# Nanobody variants against a DUF771 domain-containing protein

A tyrosine, offering both an aromatic face and polar groups, stood in a loop at the binding site of this DUF771 domain-containing protein. The site also took in other loop residues and helical stretches near the N-terminus.

Target sequence: MNLLNERALKALIEQTIKEQRSSLEEDLTGRTIGINEFRRKYCGGKSPEWVRTVIFDRFPEVDYTNGGWVVNPHRAEGSRGTIIFERRAAKWMESHQLDIDWNERLAK

Starting binder, a 116-residue nanobody (VHH): QLQLVESGGGLVQAGGSMRLSCAASGSIYSYIMGWHRQAPGKQRELVAAILLGNTVYDDSVKGRFTISRDNTKNTVYLQMNSLKVEDTAVYYCANTPPFDISLTYWGQGTQVTVSS

Structure prediction before any mutation:
């Protein structure tokens, strides 16, 4: 990607923040964490597989592609891993504590 | 990894119209979807991009090209009108995370040839 193309994409991002999505600015300026920090801080140490199944799969709104706060909610091959926008994740977890099936067990 | 497949290219006379499609193997919501083109001997250049409801266009295509997307079909389109010989290129679909533009995924490309 050359510098002119980068500038055009950055301008599109800035315009989108300004006009439509305040959550995009929060995501770009806030802290990002991986699955291991997320599970330890917010999920009581549940395994990564448990978190992906019981939280990410069960609540499709959390997926970044659905407007949520977790990028690649299942581990993907290639250069993109799981990225969690912590500020939005923390707010969502606080409001959904009673909706999560904390007692679910996964076969391994 | 996300797969992008372009279609709709071909041969068209100058002044004509053509619509390119890019089908993604997964959801494209909240990602930048874009069209880039590469003419022989030139660098790949951005033509148009869309993020949610906002768009950007290269000056050479403004008013002639329109980018759009259908999130339920995970497909992005490029409507090309009033085509010129200088629009001849391989057109590539791109998916770019707004939080890290260095992580762009590319399609294989589709040839657009505009004859005079």

All structures and binding outcomes here were predicted by computation, and none came from an assay. Residues were numbered sequentially along each chain, without an antibody numbering scheme. Each candidate was made from and compared with the reference, the best design up to that point. The first reference was the starting binder, which had no reliably modelled position on the target.

## Candidate 1

The binder bearing Y to L at position 29 and Y to P at position 31, both in CDR1, was predicted to stick to the target worse than the reference. Both mutations removed aromatic rings, but with neither design reliably placed, no contact or single mutation could be blamed.

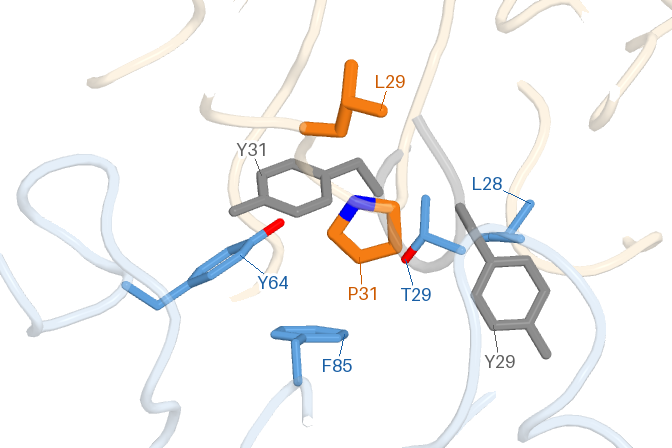
Y to L at position 29 and Y to P at position 31, with the old binder laid onto the new pose, old side chains gray, new ones orange and target L28, T29, Y64 and F85 blue. Here and below, any dashes link polar atoms that lie close in one sampled model; the text goes by what most predictions agree on, which may be fewer bonds.

## Candidate 2

Once P to H at position 98 was in the sequence, predicted affinity was about unchanged. Replacing a rigid CDR3 proline with a polar ring left the binding mode as uncertain as before, and the reference kept proline.

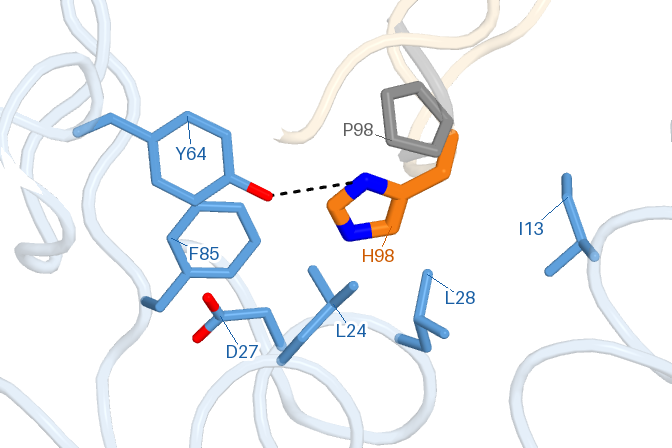
P to H at position 98, with target I13, L24, D27, L28, Y64 and F85.

## Candidate 3

Upon Y to V at position 31 in CDR1 and T to I at position 55 in CDR2, the complex was predicted to form less readily. Both put aliphatic side chains in place of hydroxyl-bearing ones. Their effects could not be separated, and there were no dependable contacts to interpret.

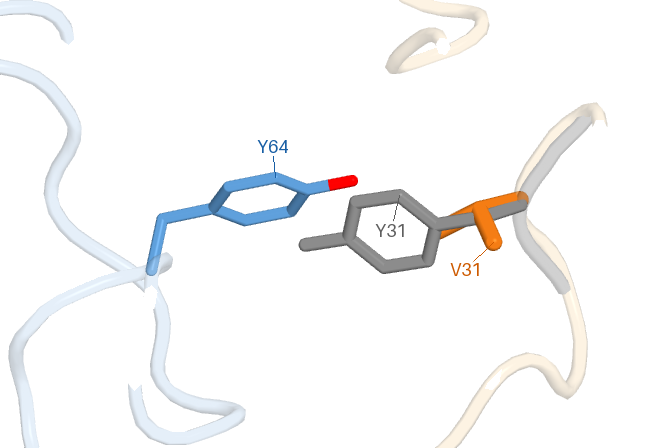
Y to V at position 31, with target Y64 and the old binder overlaid on the new pose.

## Candidate 4

The binder was altered by L to I at position 51, and its modelled grip on the target loosened. This CDR2 mutation moved the side-chain branch closer to the backbone, but the poses were too uncertain to show why that mattered.

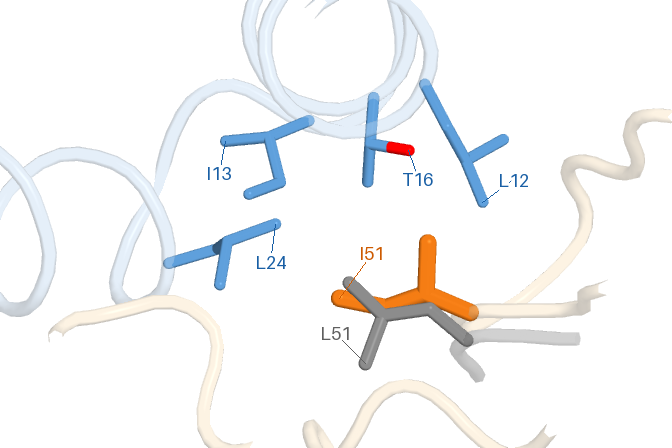
L to I at position 51, with target L12, I13, T16 and L24.

## Candidate 5

Y to G at position 105 made predicted binding weaker. Glycine removed a ring and may have made CDR3 more flexible, though no trustworthy pose was available to check this. The starting binder remained the reference.

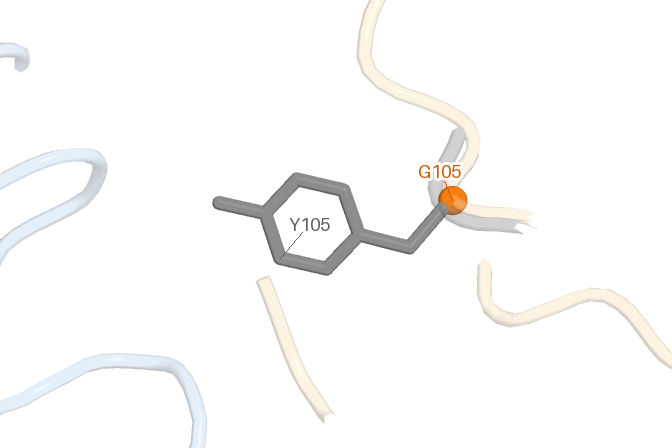
Y to G at position 105, with the old binder overlaid on the new pose and no target residue near enough to draw.

## Candidate 6

With S to G at position 27 and I to L at position 101, predicted affinity improved greatly over the reference. The binder now had a well-defined pose, in which its CDR1 G27 only grazed target T65 and its CDR3 L101 lay against target E6 and K10.

Leucine may have suited the carbon stems of those charged helical residues, or glycine may have let CDR1 bend more favorably. Neither mutation was tested alone. Both were carried forward in the new reference.

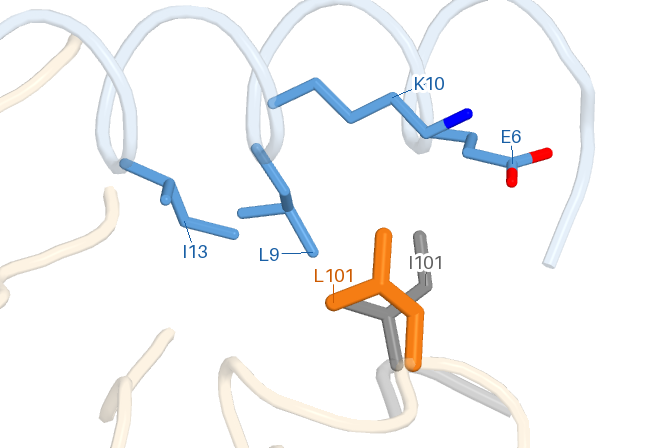
I to L at position 101, with target E6, L9, K10 and I13.

## Candidate 7

The binder bearing S to I at position 30 and L to I at position 103 was expected to stick far worse than the reference. Binder S30 had touched target Y64 and hydrogen-bonded to its backbone. Binder L103 had rested on target R80 and bonded to it through its own backbone.

The candidate could not be placed reliably. Isoleucine lacks serine's hydroxyl, a plausible cost, but the altered branching at position 103 could also have contributed.

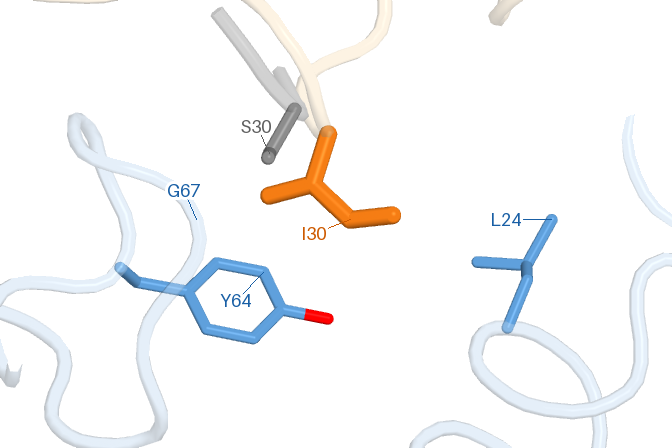
S to I at position 30, with target L24, Y64 and G67.

## Candidate 8

Once L to I at position 51 was introduced into the current reference, computed affinity was much lower. Binder L51 had nestled against target L12, I13 and T16. Isoleucine kept L12 and T16 but lost I13, and binder N54 lost contact with target Q15. Together with candidate 4, this suggested that the helix face required a particular shape as well as hydrophobicity.

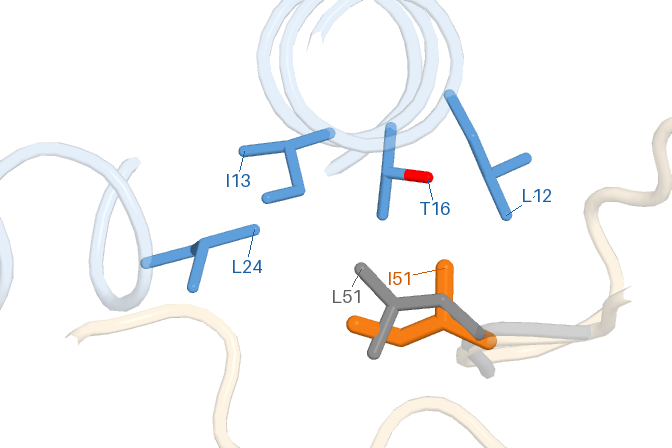
L to I at position 51, with target L12, I13, T16 and L24.

## Candidate 9

Upon I to L at position 32 and Y to Q at position 105, the modelled complex formed far less readily. Binder I32 had met the hydrophobic target residues L9 and I13, and binder Y105 had lain against target R80. No clear pose remained. A poorer fit to the helix, the loss of a ring beside arginine, or both could have been responsible.

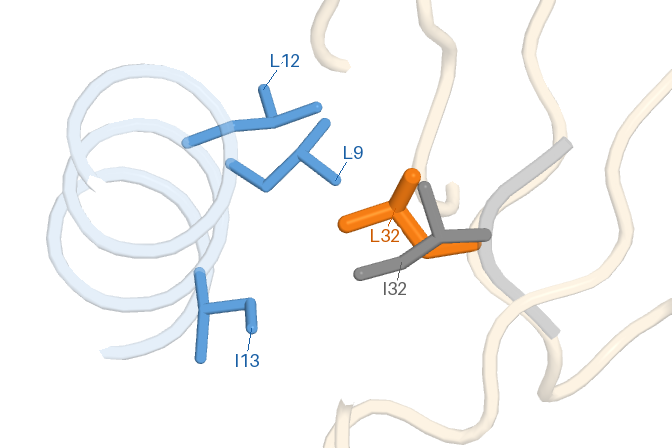
I to L at position 32, with target L9, L12 and I13.

## Candidate 10

The binder was altered by Y to E at position 31 and L to D at position 51, and its predicted grip loosened sharply. Binder Y31 had covered target Y64 and T65, while binder L51 had sat on target L12, I13 and T16. The new pose was uncertain. Burying carboxylates on these uncharged surfaces was probably costly, though each mutation's share was unknown.

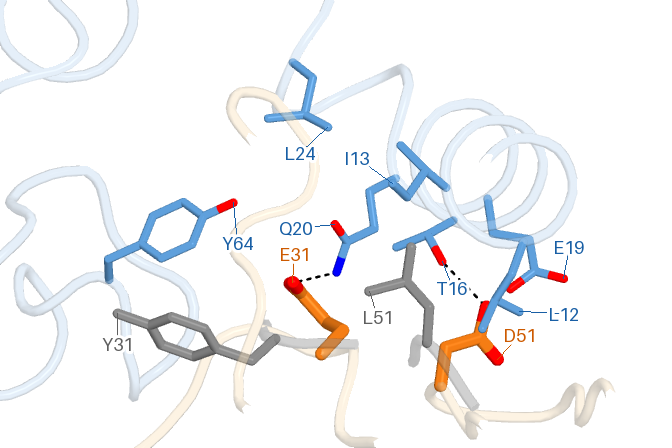
Y to E at position 31 and L to D at position 51, with target L12, I13, T16, E19, Q20, L24 and Y64.

## Candidate 11

F to E at position 99 made predicted binding far weaker. In CDR3, binder F99 had fitted among target Y64, V71, I83 and F85, a hydrophobic cluster of loop residues. With glutamate, the binder had no dependable placement. This single mutation suggested that the ring was an anchor that a charged side chain could not replace.

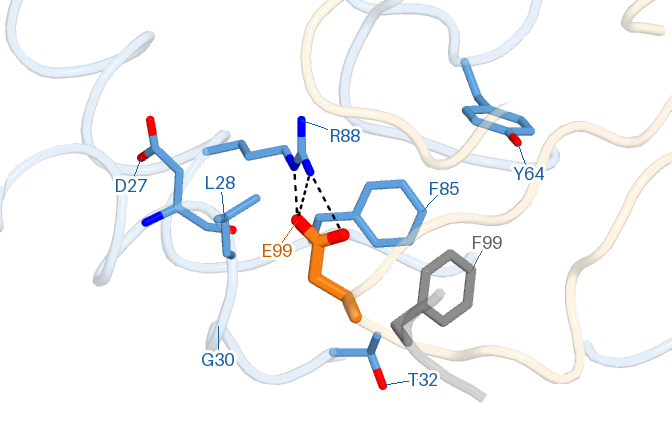
F to E at position 99, with target D27, L28, G30, T32, Y64, F85 and R88.

## Candidate 12

With L to Y at position 51, predicted affinity diminished versus the reference. Tyrosine retained leucine's contacts with target L12, I13 and T16 and also reached L24. Elsewhere, binder I32 lost target L9, binder P98 moved from target L24 to L28, and binder N54 traded packing against target T16 for a hydrogen bond to E19. The larger ring seemed to disturb the surrounding fit, and candidate 6 remained the reference.

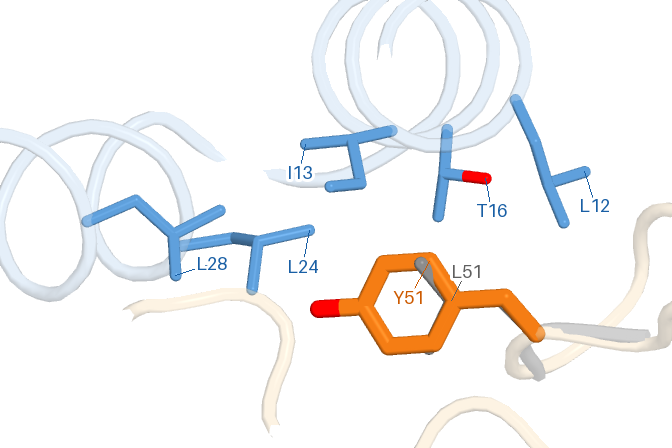
L to Y at position 51, with target L12, I13, T16, L24 and L28.

## Candidate 13

The binder bearing S to N at position 30 was predicted to stick better than the reference. Like serine, asparagine touched target Y64 and hydrogen-bonded to its backbone, so the local contacts did not explain the gain. A new hydrogen bond from binder Y105 to the backbone of target E77 may have helped. This candidate became the reference.

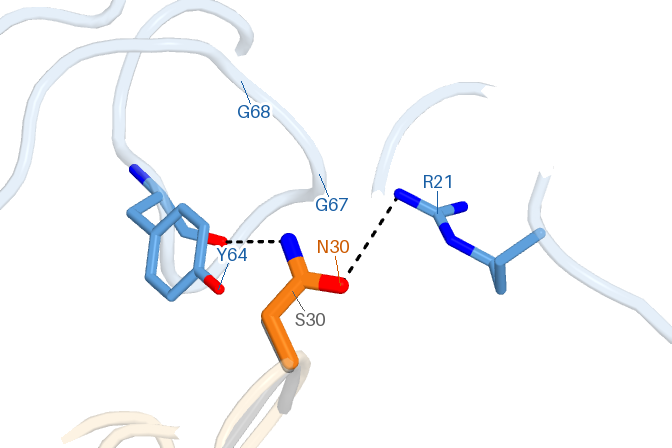
S to N at position 30, with target R21, Y64, G67 and G68.

## Candidate 14

Once P to D at position 97 was in the sequence, predicted affinity was far lower. Binder P97 had pressed against target R80, and although aspartate can pair with arginine, the candidate had no credible pose. Proline's rigidity may have held CDR3 in the shape needed to meet the target.

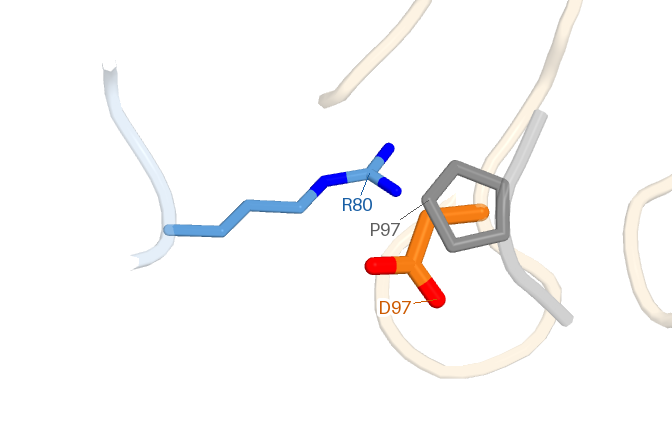
P to D at position 97, with target R80.

## Candidate 15

Upon N to T at position 54, the complex was expected to form more readily. In CDR2, binder N54 had touched target Q15 and hydrogen-bonded to T16. Threonine lay against target L12, Q15 and T16 and hydrogen-bonded to E19 and Q20.

Its methyl and hydroxyl groups plausibly suited a place where the helix surface turned from hydrophobic to polar. The bond between binder Y105 and target E77 disappeared, but the mutation was carried into the new reference.

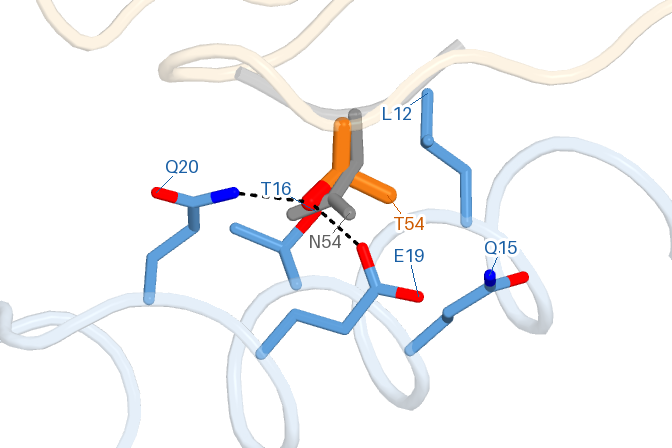
N to T at position 54, with target L12, Q15, T16, E19 and Q20.

## Candidate 16

The binder was altered by I to E at position 50, and its computed grip loosened. Both side chains at this CDR2 position only brushed target L12. Binder I32 gained contact with L12, while binder T54 lost its hydrogen bond to target Q20. That loss, or a charge beside a hydrophobic patch, may have explained the decline, and the mutation was not kept.

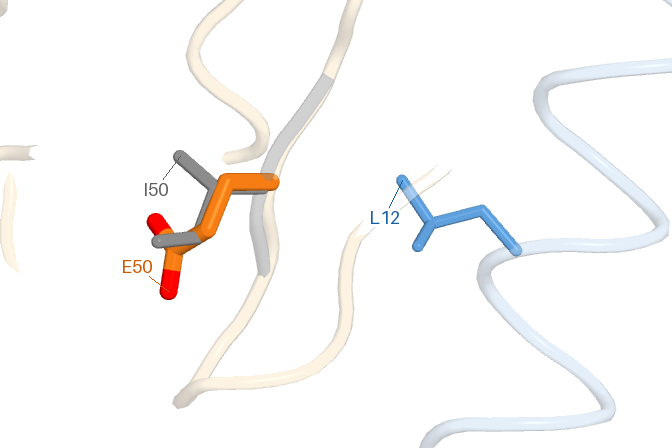
I to E at position 50, with target L12.

## The final design and what the predictions favored

Candidate 15 was the best design overall: QLQLVESGGGLVQAGGSMRLSCAASGGIYNYIMGWHRQAPGKQRELVAAILLGTTVYDDSVKGRFTISRDNTKNTVYLQMNSLKVEDTAVYYCANTPPFDLSLTYWGQGTQVTVSS

It carried S to G at position 27, S to N at position 30, N to T at position 54 and I to L at position 101. Its predicted binding was far better than that of the starting binder, and its interface was modelled with confidence.

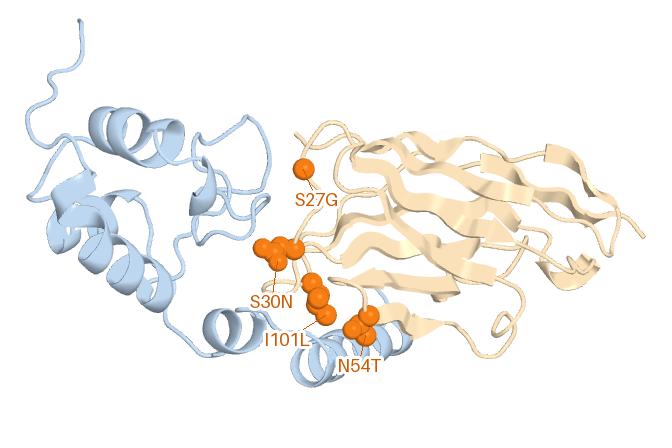
The whole final complex, with the target pale blue, the binder pale orange and side chains that differ from the start as orange spheres.

Along the target's N-terminal helix, the predictions favored closely fitted aliphatic side chains. Binder L51 met target L12, I13 and T16 and outperformed both isoleucine and tyrosine. Binder I32 lay on target L9 and I13, and binder L101 on target E6 and K10, although these positions, like G27, were changed only in paired mutations. At the helix's polar edge, threonine was preferred to asparagine at binder position 54. Binder framework residues R44 and L46 added backbone hydrogen bonds to target N5 but were never varied.

On the target's loops, the predictions favored aromatic binder F99 in the Y64, V71, I83 and F85 cluster, and a hydrogen-bonding side chain at position 30 for the Y64 backbone, with asparagine ahead of serine. Binder Y29 and Y31 covered the target stretch from Y64 to G67, while binder N95, P97, L103 and Y105 surrounded target R80.

The predictions argued against acidic side chains at binder positions 50, 97 and 99, even beside an arginine, and less conclusively against the pair at 31 and 51. They also cautioned against treating leucine and isoleucine as interchangeable, most clearly at position 51.